Researcher: The target is a CdiI immunity protein domain-containing protein: MEKINISELDDLVKIYFGQDHDLIVNGIEIEPKIEAYIAASHKGQKHALIADIELFLEECDDLEKDFDARYEYDFGPELWGTTAGAFLSLVREKVSKALQDEDH

The starting nanobody, numbered sequentially like the target, is: QVQLVESGGGLVQPGGSLRLSCAASGSISSFKLVGWYRQAPGEQRESVASMLGGGYPLYADSVKGRFTISRDNAKNTVALQMNSLKPEDTAVYYCHAISSEYGDVFHYWGQGTQVTVSS

Computed backbone of the complex, before any changes:
């Protein structure tokens, strides 16, 4: 699990939702932080993020347990009122929408 | 070891301007983020402005239109131009930076510079 290369997902989680997340975007609301990532990232990063999410979902045995094990010291989705599944789905949805808008 | 040093703080009247500067010992162009946050006594720290990714600026709603973040890669500095200052802008202002290397994220902070807006 930790051997897979998902560096764009790691950056999203550890930078925007990690210990100092409030230094980037005030508050503890998930969507504003995703929007900050979208605004800050170029098209290639967005594609890499979606690919990383899909690889993580494909490789995990127990999504919530495996997500928690990888990001234990960075981001606990339950403390933000969500689950790993709901969080990853929301990120994928918003980033995919942003890519569609950039293609047009 | 990256070190960040802030300067440019001081006392100013409401409506005035100040320019803060953050000097870095490492290459600023290699950071995922360089930015400013502030903290007043007894209050929670607050993000002010960040220079993300390829130089995209992000501002707190409370400072939009008044503050401008900029980067000078040749001088290896990040600046915060603060215009139309208000008493509620009074705080210690800190420079911070984030680097990332293969999934490892590193955080750096300065010592802070005092900004006082006194009516």
């Amino acid at each position: 699990m930790e051997k897979i290369n998902i560096s764009e997902l790691d950056d999203l989680v550890k930078i925007y939702f990690g210990q100092d997340h409030d230094l980037i975007v005030n508050g503890i609301e998930i969507e504003p932080k995703i929007e900050a990532y979208i605004a800050a990232s170029h098209k290639g990063q967005k594609h890499a993020l979606i690919a990383d999410i899909e690889l993580f979902l494909e490789e995990c045995d127990d999504l919530e347990k495996d997500f928690d094990a990888r990001y234990e010291y960075d981001f606990g989705p339950e403390l933000w009122g969500t689950t790993a599944g709901a969080f990853l789905s929301l990120v994928r949805e918003k980033v995919s929408k942003a890519l569609q808008d950039e293609d047009h | 070891q990256v070190q960040l040093v802030e300067s440019g703080g001081g006392l100013v009247q409401p409506g005035g301007s100040l320019r803060l500067s953050c000097a870095a010992s490492g290459s600023i162009s290699s950071f995922k983020l360089v930015g400013w946050y502030r903290q007043a006594p007894g209050e929670q720290r607050e993000s002010v402005a960040s220079m993300l990714g390829g130089g995209y600026p992000l501002y707190a709603d409370s400072v939009k239109g008044r503050f401008t973040i900029s980067r000078d890669n040749a001088k290896n500095t990040v600046a915060l131009q603060m215009n139309s200052l208000k008493p509620e802008d009074t705080a210690v202002y800190y420079c911070h930076a984030i680097s990332s290397e293969y999934g490892d994220v590193f955080h750096y902070w300065g010592q802070g510079t005092q900004v006082t807006v006194s009516s």

Modeller: All structures and binding changes here are computed predictions, not laboratory measurements.

Researcher: The first candidate has tryptophan in place of the binder's Leu52, a CDR2 residue resting against target Ala40. Does it help or hurt?

Modeller: It hurts predicted binding badly. No reliable binding arrangement emerges, so there are no new contacts to interpret. The double ring may be too bulky here.

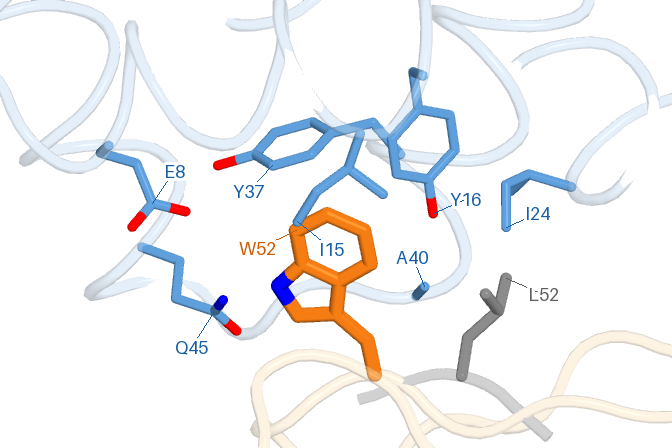
Tryptophan (orange) in place of binder Leu52 (gray), with target residues including Tyr16, Ile24 and Ala40 in blue. Throughout, dashed lines are the polar contacts of just the one model drawn; the text counts only contacts that most of the models share.

Researcher: Binder Gly54, in CDR2, only grazes target Ala40. Is asparagine in its place an improvement over the reference, our best design so far?

Modeller: No, it is predicted to be on par. Asparagine lies against target Ala40 and hydrogen-bonds to the backbone of Ala39 and Ala40. Those bonds may merely replace ones to water. The starting design remains the reference.

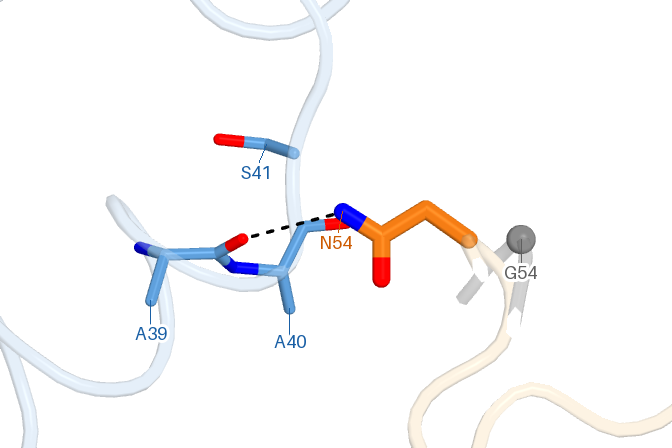
Asparagine in place of binder Gly54, with target Ala39, Ala40 and Ser41.

Researcher: How does tryptophan look in place of binder Tyr56, another CDR2 residue touching target Ala40?

Modeller: Poor; modelled binding deteriorates. Tryptophan covers target Ala39 and Ala40 and hydrogen-bonds to the Ala39 backbone, but binder Trp109 loses its packing against target Asp20. Accommodating the larger ring may cost more elsewhere than it gains locally.

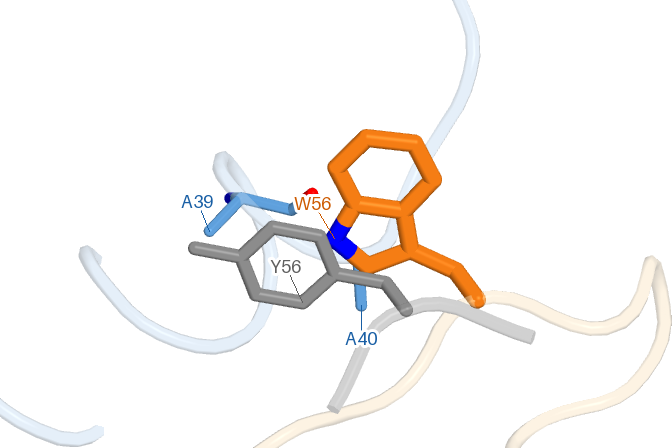
Tryptophan in place of binder Tyr56, with target Ala39 and Ala40.

Researcher: Does phenylalanine in place of that same Tyr56 help or hurt?

Modeller: Neither, by prediction. The ring meets target Ala39 instead of Ala40, and tyrosine's hydroxyl appears dispensable.

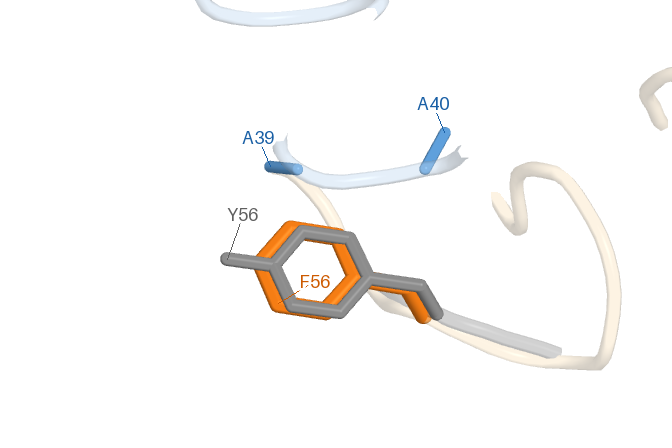
Phenylalanine in place of binder Tyr56, with target Ala39 and Ala40.

Researcher: In CDR3, the backbone of binder Gly103 hydrogen-bonds to target Lys14. Is aspartate in its place an improvement?

Modeller: No, it is a large predicted step backward, with no dependable placement on the target. The loop may need glycine's flexibility, and nearby target Asp10 could repel the added charge.

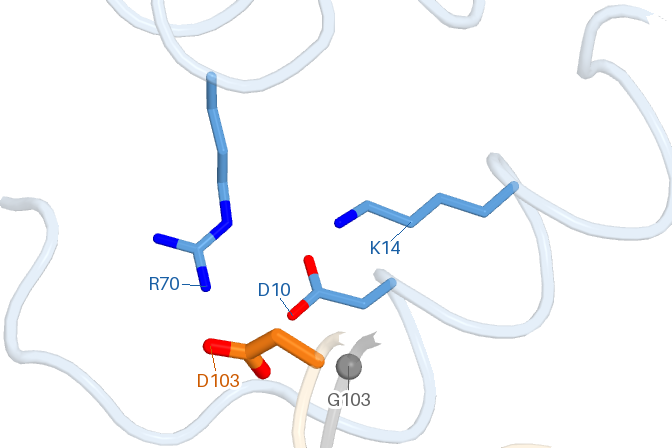
Aspartate in place of binder Gly103, with target Asp10, Lys14 and Arg70.

Researcher: How does tyrosine look in place of binder Leu52, at the contact with target Ala40?

Modeller: Poor; computed binding weakens. Tyrosine presses against target Tyr16 and Ala36 and hydrogen-bonds to Lys33. The nanobody shifts, bringing its Tyr56 onto target Glu35 and Ala36. Meanwhile, binder Lys32 loses its salt bridge to target Asp11, and binder Leu33 and Tyr37 leave target Ile24 and Leu23, respectively. The ring seems to fit only at the expense of existing contacts.

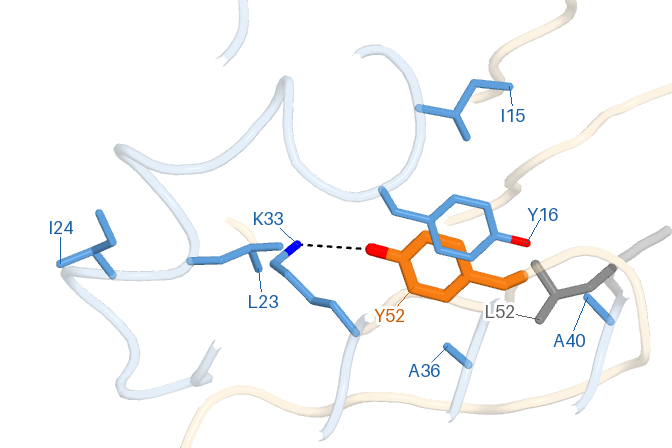
Tyrosine in place of binder Leu52, with target residues including Tyr16, Lys33, Ala36 and Ala40.

Researcher: Binder Val105, in CDR3, sits against target Lys14 and Ile15. Does arginine in its place help or hurt?

Modeller: It hurts severely in the prediction, which yields no convincing complex. A long, positive side chain probably suits neither the hydrophobic isoleucine nor the like-charged lysine.

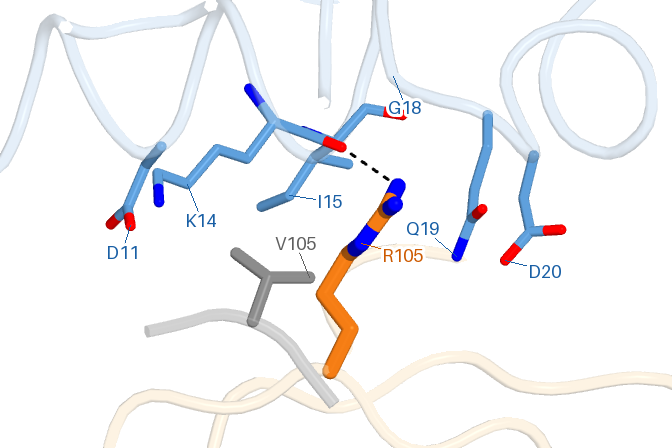
Arginine in place of binder Val105, with target residues including Asp11, Lys14, Ile15 and Asp20.

Researcher: Binder Leu33, in CDR1, contacts target Ile24. Is glutamate in its place an improvement?

Modeller: No, predicted binding is far worse, and the nanobody's position becomes uncertain. Burying a charge against a hydrophobic patch is the likely cost.

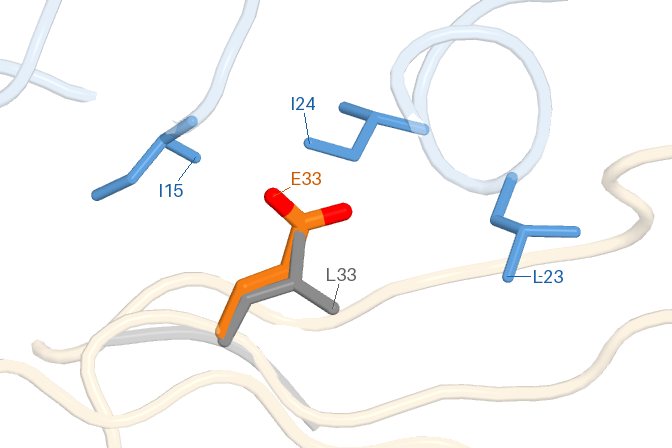
Glutamate in place of binder Leu33, overlaid on the reference's pose, with target Ile15, Leu23 and Ile24.

Researcher: How does tyrosine look in place of binder Phe106, a CDR3 residue without a consistent target contact?

Modeller: Unremarkable, with modelled binding about the same. Tyrosine does not engage the target either, so its hydroxyl presumably has little to offer.

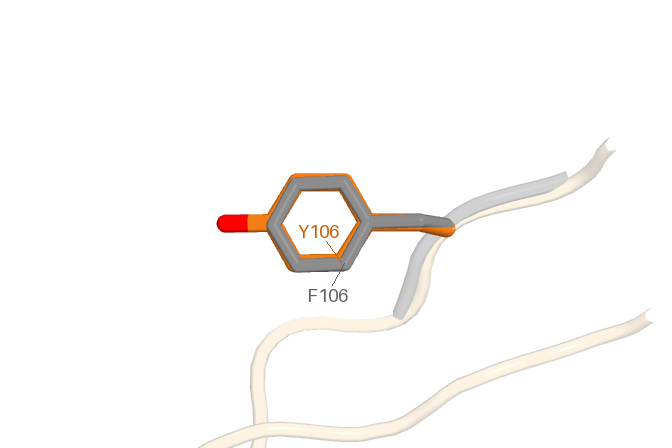
Tyrosine in place of binder Phe106, with no target residue close enough to show.

Researcher: Binder His96, in CDR3, touches target Leu23 and hydrogen-bonds to its backbone. Does leucine in its place help or hurt?

Modeller: It helps predicted binding, and this candidate becomes the reference. Leucine gives up the hydrogen bond but stays against target Leu23, suggesting that a nonpolar neighbour suits that residue better.

The surroundings also adjust. Binder Leu33 moves from target Ile24 to Leu23, binder Tyr37 hydrogen-bonds to target Asp20, and binder Ser47 to the backbone of target Asp22. Binder Arg45 loses its salt bridge to Asp22 and its contact with Leu23.

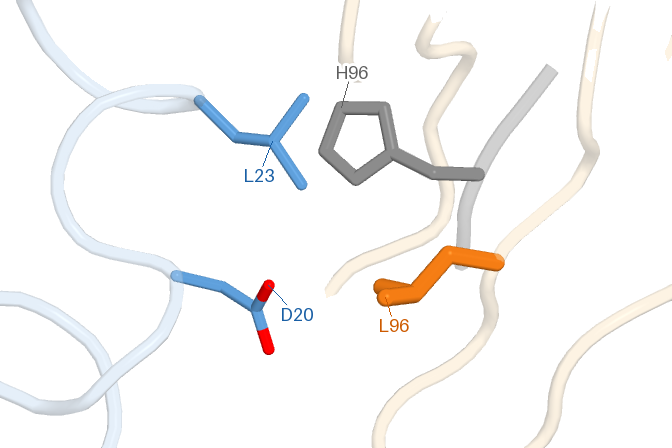
Leucine in place of binder His96, with target Asp20 and Leu23.

Researcher: With Leu96 carried forward, binder Leu52 touches target Tyr16 and Ala40. Is tryptophan in place of Leu52 an improvement here?

Modeller: No, it is again a large predicted setback, without a trustworthy binding arrangement. The substitution at 96 apparently does not make room for the ring.

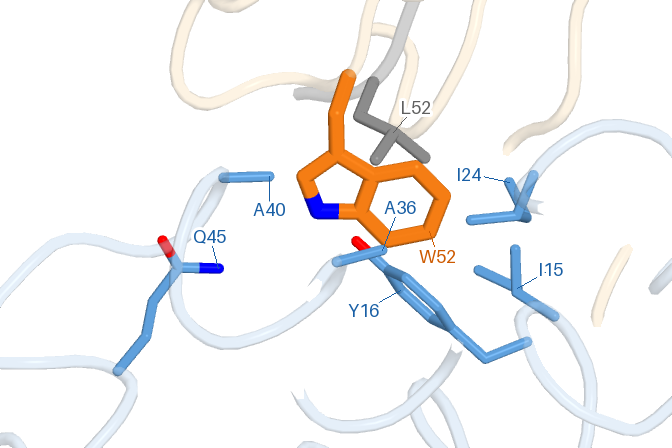
Tryptophan in place of binder Leu52, with target residues including Tyr16, Ala36 and Ala40.

Researcher: How does methionine look in place of binder Leu96, against target Leu23?

Modeller: Poor; expected binding declines. Methionine still meets target Leu23, and binder Ile98 gains contact with target Asp20, so the contacts do not explain the loss. Leucine's branched, less flexible shape may fit better.

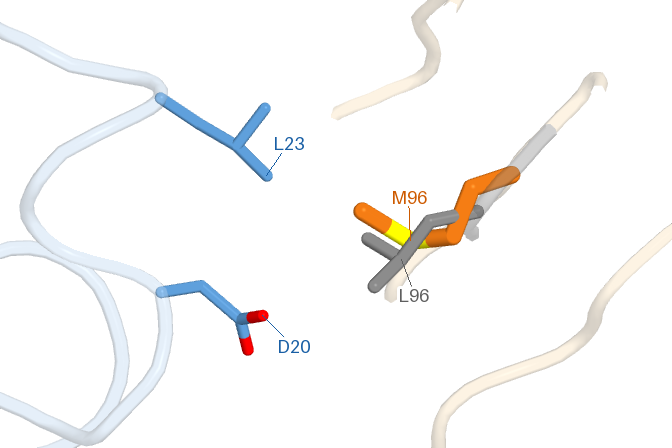
Methionine in place of binder Leu96, with target Asp20 and Leu23.

Researcher: Binder Pro57, in CDR2, makes no lasting contact with the target. Does threonine in its place help or hurt?

Modeller: It helps in the prediction, so the reference now carries Thr57 and Leu96. Threonine makes no lasting contact either. However, binder Leu33 returns from target Leu23 to Ile24, and binder Arg45 regains Leu23. Binder Ser47 switches its hydrogen bond from the backbone of target Asp22 to that of Leu23, while binder Tyr37 loses its bond to target Asp20. The benefit is probably indirect, with proline's removal freeing the backbone to settle differently.

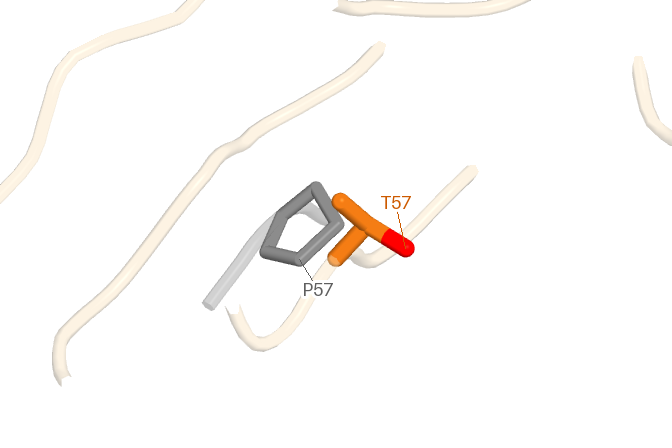
Threonine in place of binder Pro57, with no target residue near enough to draw.

Researcher: In this reference, binder Leu52 rests on target Ala40. Is tryptophan in its place an improvement?

Modeller: No, computed binding takes a step backward. This time the complex does take shape, with tryptophan against target Tyr16 and Ala40 and hydrogen-bonded to Tyr16. Those contacts do not account for the decline, though every aromatic substitution here suggests that leucine's size fits better.

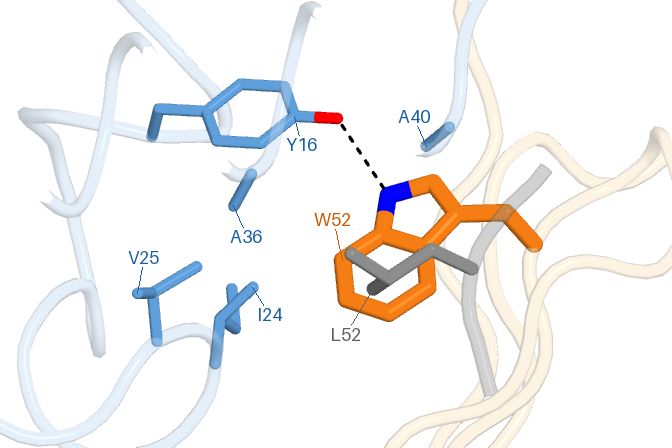
Tryptophan in place of binder Leu52, with target residues including Tyr16, Val25 and Ala40.

Researcher: How does tryptophan look in place of binder Tyr102, a CDR3 residue that just brushes target Ser7?

Modeller: Unremarkable, with predicted binding essentially unchanged. Tryptophan finds no stable partner, suggesting that this position is peripheral.

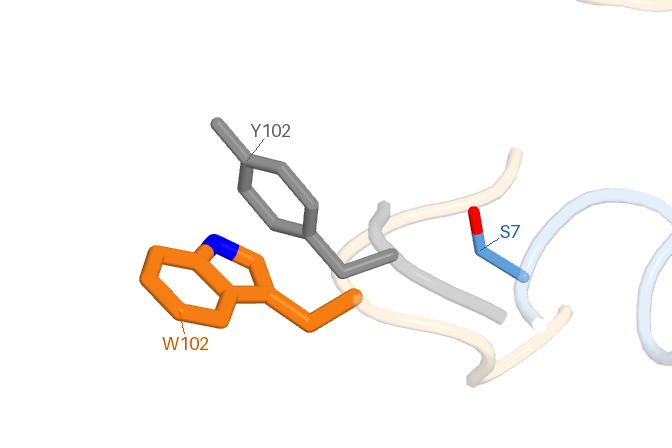
Tryptophan in place of binder Tyr102, with target Ser7.

Researcher: Does tyrosine in place of binder Gly103, whose backbone bonds to target Lys14, help or hurt?

Modeller: It hurts modelled binding. That bond survives, binder Arg45 gains a hydrogen bond to the backbone of target Gln19, and the backbone of binder Ser47 gains one to target Asn26. The contacts leave the loss unexplained, but as with aspartate, the loop may prefer glycine's freedom.

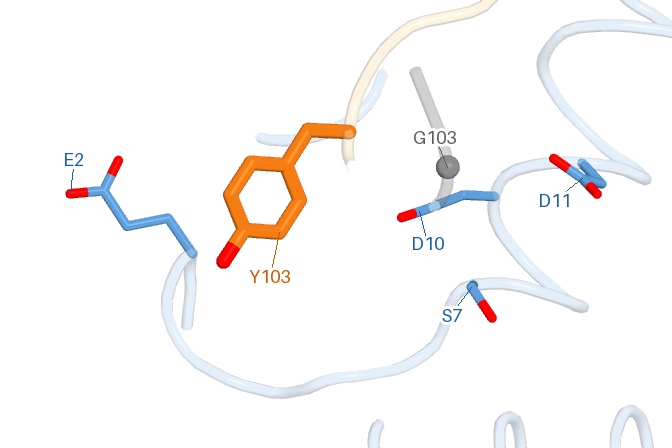
Tyrosine in place of binder Gly103, with target Glu2, Ser7, Asp10 and Asp11.

Researcher: Binder Gly53, in CDR2, scarcely reaches target Ala40. Is leucine in its place an improvement?

Modeller: No, it is predicted to bind less well. The new leucine finds no regular contact, although binder Leu52 picks up target Tyr16 and binder Leu96 settles against target Leu23. It may restrict the loop while contributing no packing of its own.

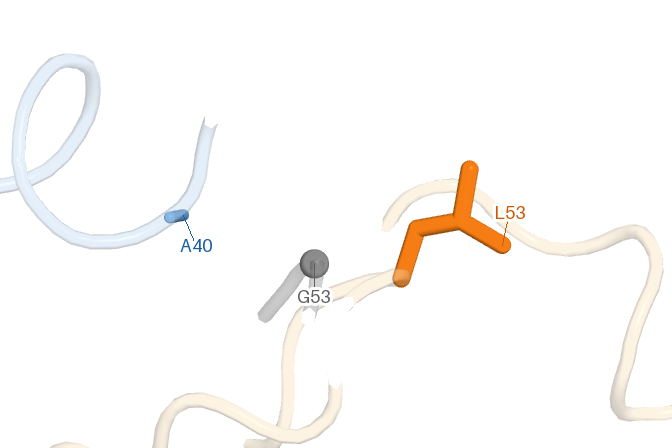
Leucine in place of binder Gly53, with target Ala40.

Researcher: How does glutamate look in place of binder Tyr102, at its glancing contact with target Ser7?

Modeller: Unremarkable; expected binding stays level. Glutamate also only skims Ser7, which may explain why such different side chains are tolerated.

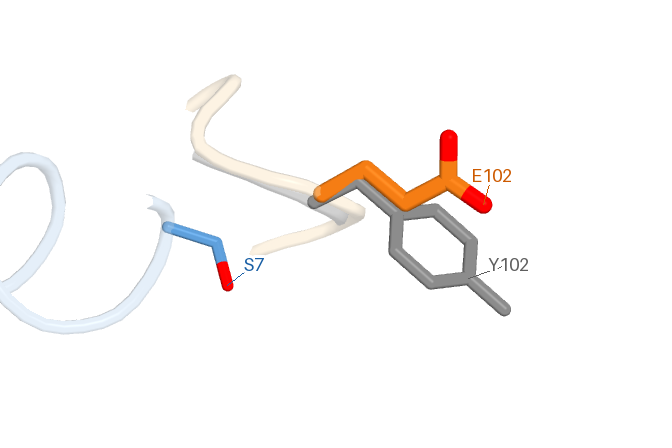
Glutamate in place of binder Tyr102, with target Ser7.

Researcher: Which design comes out best overall?

Modeller: The one with threonine in place of Pro57 and leucine in place of His96. Its predicted binding is far better than the starting design's, with moderate confidence in the interface. Its sequence is: QVQLVESGGGLVQPGGSLRLSCAASGSISSFKLVGWYRQAPGEQRESVASMLGGGYTLYADSVKGRFTISRDNAKNTVALQMNSLKPEDTAVYYCLAISSEYGDVFHYWGQGTQVTVSS

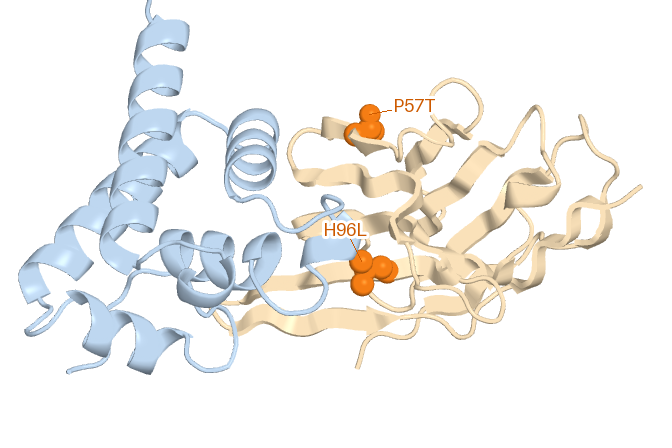
The whole final complex, with the target pale blue, the binder pale orange, and binder Thr57 and Leu96 as orange spheres.

Researcher: What does this target want from a binder?

Modeller: The predictions favor hydrophobic packing bordered by polar partners. Binder Leu33, Tyr37, Ile98 and Val105 cover the patch formed by target Ile15, Leu23 and Ile24. Around it, the binder's positive Lys32 pairs with target Asp11, and its Arg45 with target Asp20 and Asp22. Hydrogen bonds link binder Ser100 to target Asp11, binder His107 and Trp109 to target Asp20, and binder Ser47 and Ser50 to the backbone of target Leu23. Most of these positions are never varied, so their roles rest on the modelled structure alone.

Among the varied binder positions, the predictions favor leucine at 52 and tyrosine or phenylalanine at 56, facing target Ala39 and Ala40. They also favor threonine over proline at 57 and leucine at 96, though neither holds a steady target contact in the final complex. Glycine fares best at 53 and 103, while 54, 102 and 106 accept the substitutions tried without benefit.

They argue against aromatic bulk at 52, tryptophan at 56, methionine at 96, and charges on the hydrophobic patch, as with glutamate at 33 or arginine at 105. Extra contacts alone are no assurance of better predicted binding.